Interviewer: Which surface does this nanobody cover on its target, an ImmA/IrrE family metallo-endopeptidase from Actinomyces?

The target sequence: MRPTMDALLDNAAEQGILVHWVTRMPAGLRGAYHLATRMILLREGMPDRLAVPTLMHELEHARRGDDGHQGGAVEAHINRAVACRLVTPESYRRAEVAVGPHPGALAVELDVARWVVAAYQDMLRVR

The starting nanobody: EVQLQASGGGFVQPGGSLRLSCAASGYIGGIYVIGWFRQAPGKEREFVSAIYLFSSPITYYADSVKGRFTISRDNSKNTVYLQMNSLRAEDTATYYCAPGGLFADPYRPEDYDYWGQGTQVTVSS

A model of the two together, with the target as the first chain:
């Protein structure tokens, strides 16, 4: 079962992480984690299908204590972990049968952000 | 309050490399971006590179340094680095690092909070 925004916000509070909604983000980011203040910044106006995976991604950075010099391997690892919590093997298989393998069509069918599908497909390629 | 110390400058031949350091001490919770700027004699201070200090960092480069310079961070030492490769005579300048807040435009020197001492880079044959 997919986490709700309320459940994720409760999880942040349990970890002592502040979540702050902002009308604009540096570099057009959807979300960011600032280690020095232990604060997650989220862009206002995202639908939940985008806000949920964004918050999950930043919460994982917070849980890990990431300091910002990680390479793309860490980002990809976190994205795959988020994708695996939002997409099950069973739901993915049914969606792929129904609409084919293209990330855009799968994202609509699975009701997730496109990058979540891309991360799930990336996970299927990783050994 | 926070102190930023730029270091690592020196003399180098064209094509050479240097690594500059920008070390922070004191309270760092107000620092969201660190920018590198440079100033040659008789010229305005110009943008070189910047990094937002998020867990997923965002980096910026002036067109004149893209592909030659790399900005990076080591949180264990509260230090930002500028690795400068393939140096040219026009890179000769005093290099400064400066801290900025959440809403600082990384390209604009006016948006940074203050300026410390710089470190001299001289590229000469």

Designer: It covers a patch of strands and loops bordered by helices, mainly through CDR2. All structures and binding effects here are computed predictions, not measurements. Numbering is sequential along each chain, with no antibody scheme.

Interviewer: What happens to binding with serine in place of the binder's Tyr52?

Designer: It probably deteriorates sharply. This CDR2 ring rests on the target's Pro26, and with serine no reliable pose emerges. Presumably serine is too small to cover the proline.

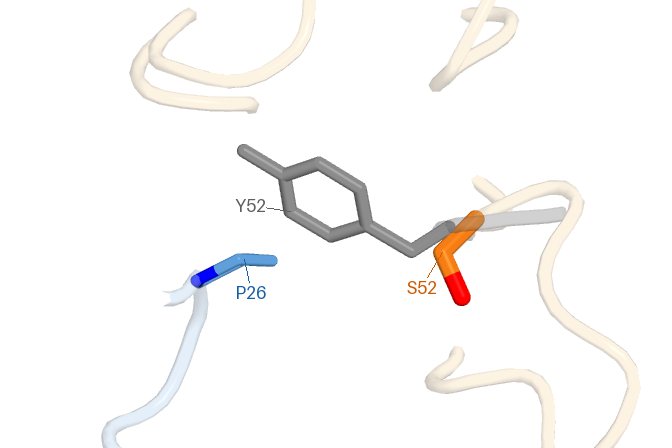
Serine in place of Tyr52 near target Pro26, with the old side chain gray, the new one orange and target residues blue. In every panel, a dashed line is a polar contact in that particular model; the text counts only contacts that most of the models share.

Interviewer: How do glutamine in place of Gly29, serine in place of Pro57 and tyrosine in place of Leu102 look?

Designer: Very poor, in the prediction. Gly29 in CDR1 grazes the target's His34, Ala36 and Thr37, Pro57 meets its Gly68, and Leu102 in CDR3 touches its Pro26 and Leu41. The variant has no dependable placement, and no single change can be blamed.

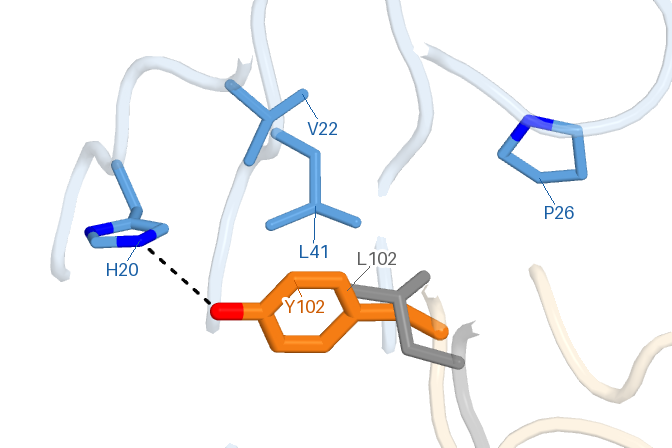
Tyrosine in place of Leu102, with target His20, Val22, Pro26 and Leu41.

Interviewer: Is binding preserved with tryptophan in place of Phe54 and tyrosine in place of Leu102?

Designer: No, it's predicted to fall steeply. Phe54 in CDR2 nestles among the target's Pro26, Leu29, Ala32, Tyr33, His34 and Leu41. Two larger rings may crowd this area, though the pose is too uncertain to tell.

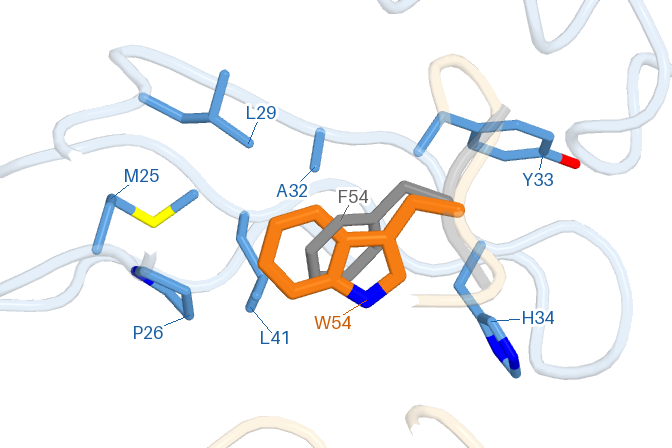
Tryptophan in place of Phe54, with target Pro26, Leu29, Ala32, His34 and Leu41.

Interviewer: Do methionine in place of Leu53 and lysine in place of Ser56 make a better binder?

Designer: Yes, a better one is expected. Ser56 hydrogen-bonds to the target's His61 and Glu75, whereas lysine forms a salt bridge with Glu75. Position 53 only brushes the target either way. Charge pairing is a plausible reason, but the changes aren't separated. Both enter the incumbent, our best design so far.

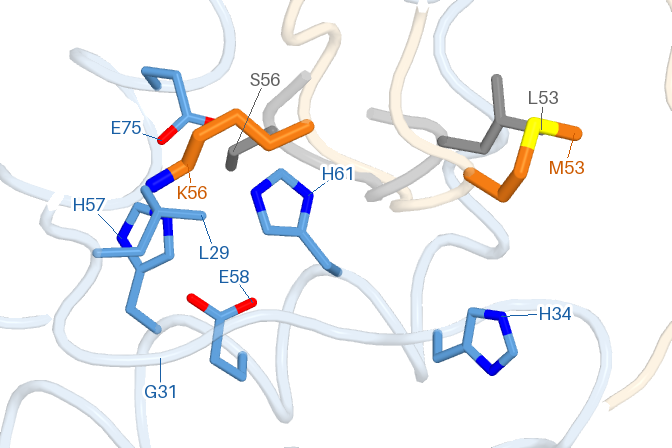
Lysine in place of Ser56 and methionine in place of Leu53, with target His34, His61 and Glu75.

Interviewer: What happens with tyrosine in place of Ile28, isoleucine in place of Tyr32 and isoleucine in place of Phe54?

Designer: Binding probably drops far below the incumbent's. Position 28 loses the target's Ala36, position 32 keeps His34 but loses Leu41, and position 54 retains only Ala32. The combined loss of packing likely explains it.

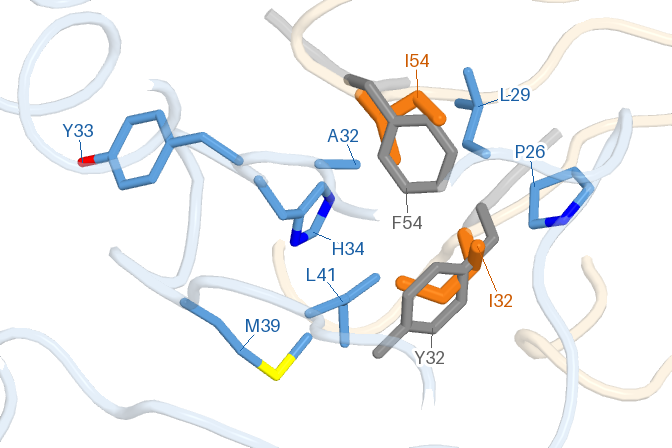
Isoleucine in place of both Phe54 and Tyr32, with target Ala32, His34 and Leu41.

Interviewer: How do serine in place of Pro57, tyrosine in place of Leu102 and tyrosine in place of Phe103 look?

Designer: Unremarkable, with predicted binding about level, so the incumbent stays. Tyr102 trades the target's Pro26 for Val22 and a hydrogen bond to His20, while position 103 lets go of Arg24 and position 57 loses its faint contacts. Gains and losses may cancel. Since Ser57 and Tyr102 are tolerated here, Gln29 becomes the suspect in round two.

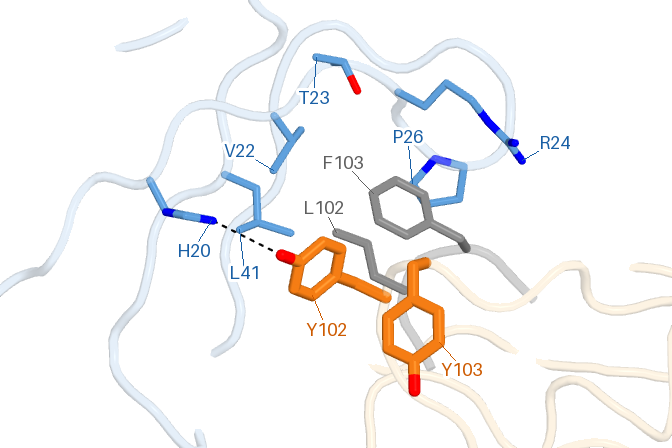
Tyrosine in place of both Leu102 and Phe103, with target His20, Val22, Arg24 and Leu41.

Interviewer: Does binding survive leucine in place of Ile31, leucine in place of Tyr32 and glycine in place of Pro57?

Designer: No, the predicted loss is large, with no settled pose. In the incumbent, Ile31's backbone hydrogen-bonds to the target's His34, and Tyr32 lies against His34 and Leu41. Losing that ring could matter, as could loosening CDR2 with glycine.

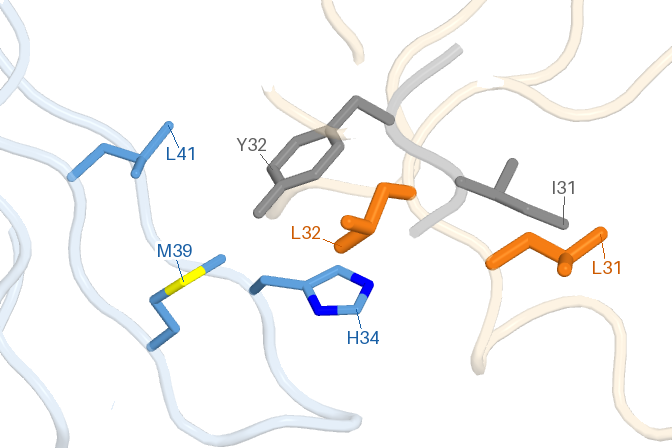
Leucine in place of both Tyr32 and Ile31, with target His34, Met39 and Leu41.

Interviewer: Does tryptophan in place of Phe54, alone, improve the binder?

Designer: No, it's predicted to be much worse, and cannot be placed with confidence. The hydrophobic hollow around the target's Ala32 seems to fit a phenyl ring but not the bulkier indole.

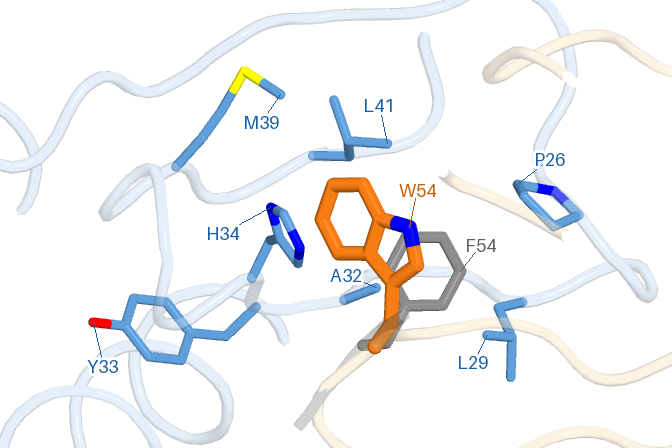
Tryptophan in place of Phe54, with target Pro26, Leu29, Ala32, His34 and Leu41.

Interviewer: What happens with proline in place of Lys56 and phenylalanine in place of Leu102?

Designer: Binding probably suffers badly, and the pose becomes unreliable. Proline cannot pair with the target's Glu75 and may distort CDR2. As position 102 has accepted a ring before, I suspect the proline more.

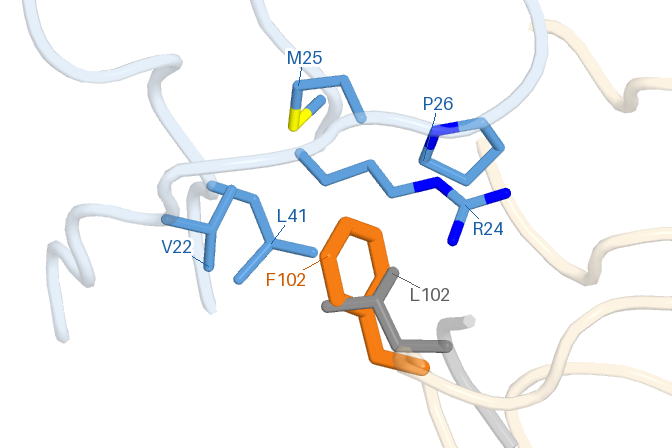
Phenylalanine in place of Leu102, with target Val22, Pro26 and Leu41.

Interviewer: How does aspartate in place of Tyr32 look?

Designer: Very poor; predicted binding falls away, leaving no credible pose. A short, charged side chain is presumably no substitute for a ring spanning the target's His34 and Leu41.

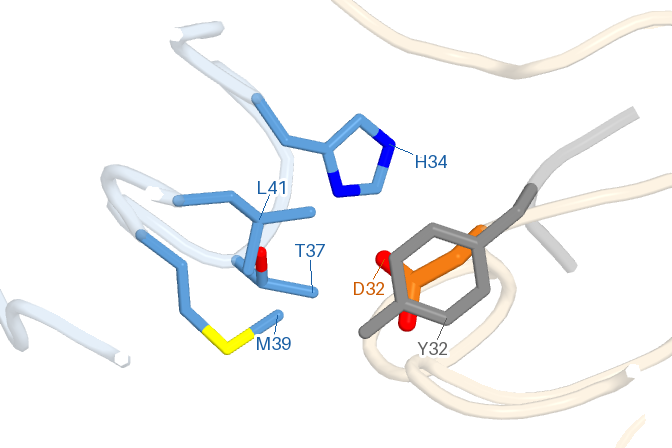
Aspartate in place of Tyr32, with target His34, Thr37, Met39 and Leu41.

Interviewer: Is binding preserved with proline in place of Tyr32 and leucine in place of Phe54?

Designer: No, it's expected to be greatly reduced, with no clear docking position. Both rings that share the target's His34 and Leu41 are gone, though their separate costs are unknown.

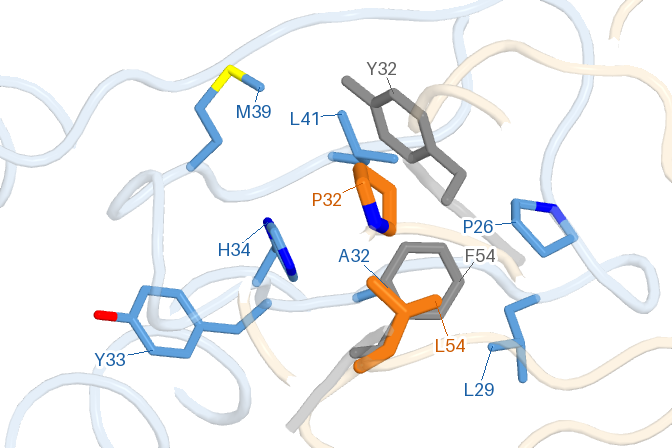
Leucine in place of Phe54 and proline in place of Tyr32, with target Ala32, His34 and Leu41.

Interviewer: Do methionine in place of Tyr27, alanine in place of Gly29 and tryptophan in place of Phe54 help?

Designer: No, the modelled binder is far worse and lacks a trustworthy pose. Tyr27 and Gly29 only skim the target near Thr37. Tryptophan is damaging by itself, so this says little about the other two.

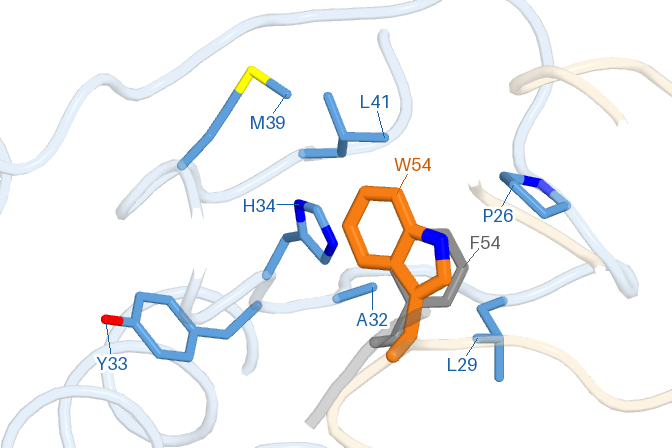
Tryptophan in place of Phe54, with target Pro26, Ala32, Tyr33, His34 and Leu41.

Interviewer: What happens with arginine in place of Lys56?

Designer: Binding probably improves. Arginine keeps the salt bridge to the target's Glu75, adds one to Glu58 and hydrogen-bonds to His57. Its broad guanidinium group can engage several partners, which likely suits this acidic spot. It joins the incumbent.

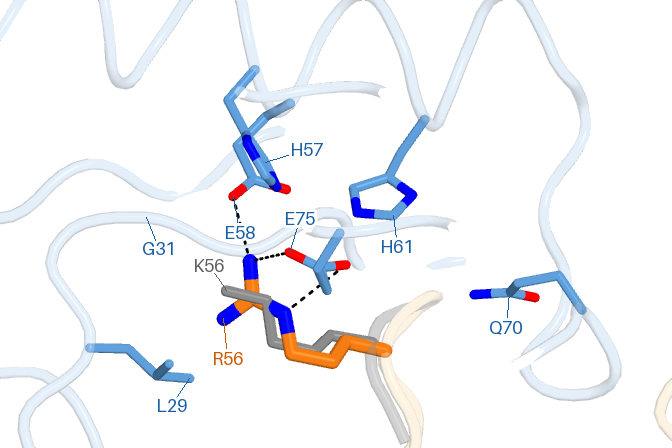
Arginine in place of Lys56, with target His57, Glu58, His61 and Glu75.

Interviewer: How does aspartate in place of Gly101 look?

Designer: Promising: predicted binding improves, and the change is kept. Neither residue at this CDR3 position touches the target steadily, so the contacts don't explain the gain.

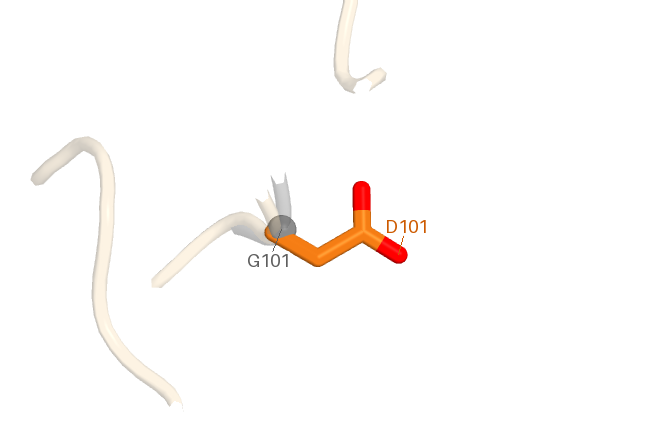
Aspartate in place of Gly101, with no target residue near enough to draw.

Interviewer: Does binding hold with tyrosine in place of Gly29 and arginine in place of Leu102?

Designer: No, it's predicted to weaken greatly, and no firm pose remains. Leu102 sits on the target's Val22, Pro26 and Leu41, a greasy setting for a charge, and tyrosine may not fit where glycine does. Either could be responsible.

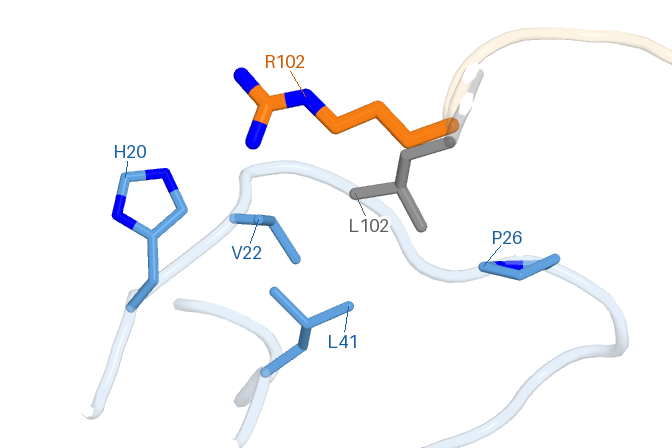
Arginine in place of Leu102, laid onto the earlier design's pose, with target Val22, Pro26 and Leu41.

Interviewer: Do valine in place of Ser55, glutamine in place of Phe103 and proline in place of Asp113 make a better binder?

Designer: Yes, by the prediction, and all three are carried forward. Valine keeps serine's backbone bonds to the target's Tyr33 and Gln70 and its packing against Tyr33, His61 and Asp66, but loses a bond to Gly68. Gln103 hydrogen-bonds to both the backbone and side chain of the target's Arg24, where phenylalanine packs and bonds only through backbone. Position 113 has no steady contact. The credit can't be divided.

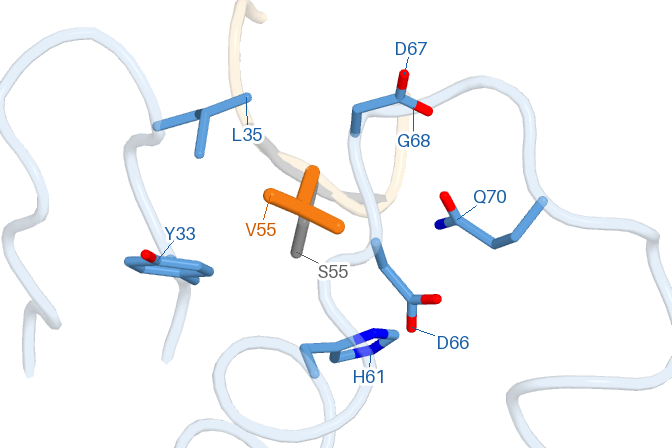
Valine in place of Ser55, with target Tyr33, His61, Asp66, Gly68 and Gln70.

Interviewer: What happens with glutamate in place of Tyr52?

Designer: Binding probably deteriorates severely, with no convincing pose. Like serine, glutamate offers no flat face to the target's Pro26, which suggests the ring matters.

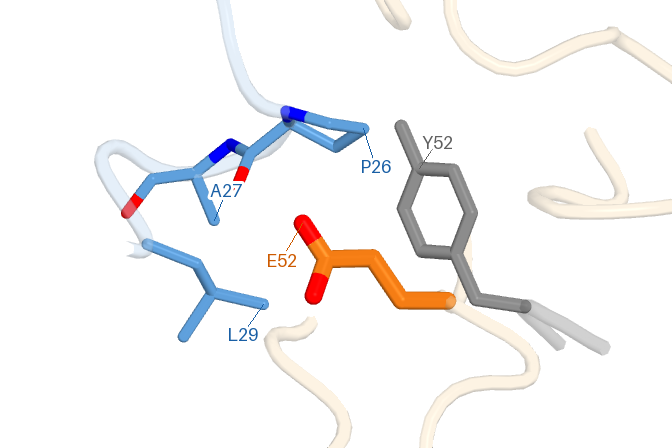
Glutamate in place of Tyr52, with target Pro26, Ala27 and Leu29.

Interviewer: How does threonine in place of Tyr32 look?

Designer: Very poor for predicted binding. Threonine loses the target's His34 and Leu41, apparently being too short to reach. The binder's Phe54 also slips off target Tyr33, and Gln103 loses its bond to the Arg24 backbone.

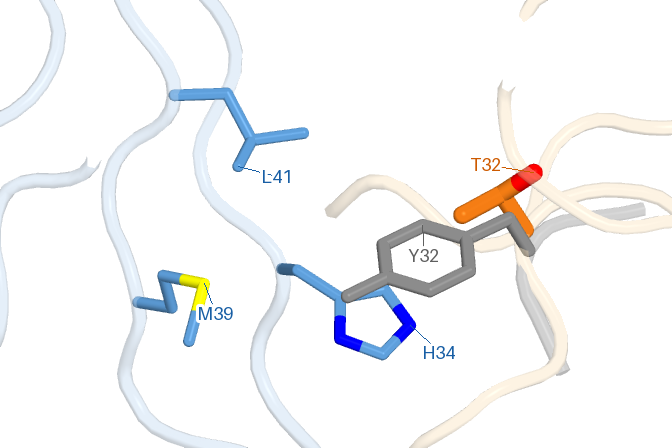
Threonine in place of Tyr32, with target His34, Met39 and Leu41.

Interviewer: Which design is best overall?

Designer: The one from round sixteen, with a confident modelled interface and far better predicted binding than the start. It carries Met53, Val55, Arg56, Asp101, Gln103 and Pro113.

Its sequence: EVQLQASGGGFVQPGGSLRLSCAASGYIGGIYVIGWFRQAPGKEREFVSAIYMFVRPITYYADSVKGRFTISRDNSKNTVYLQMNSLRAEDTATYYCAPGDLQADPYRPEDYPYWGQGTQVTVSS

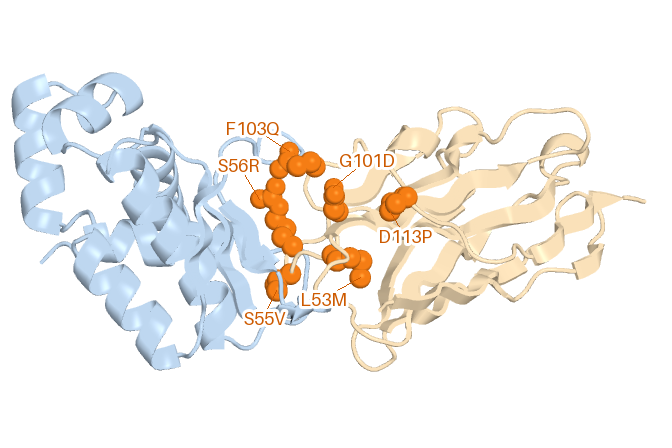
The final complex, target pale blue and binder pale orange, with side chains that differ from the start as orange spheres.

Interviewer: So what does this target want from a binder?

Designer: The predictions favor rings of the right size on the patch around the target's Pro26, His34 and Leu41: the binder's Tyr32, Tyr52 and Phe54, with Leu102 alongside. They favor a positive side chain at binder position 56, preferably arginine, facing the target's Glu75, the one salt bridge it retains in the final model. Backbone bonds from the binder's Ile31 and Val55 hold the target's strand, and Gln103 suits its Arg24. They disfavor tryptophan at 54 and small or acidic replacements at 32 and 52. Replacing Gly29, shrinking Phe54, proline at 56 and arginine at 102 also look risky, though each appears only in combination.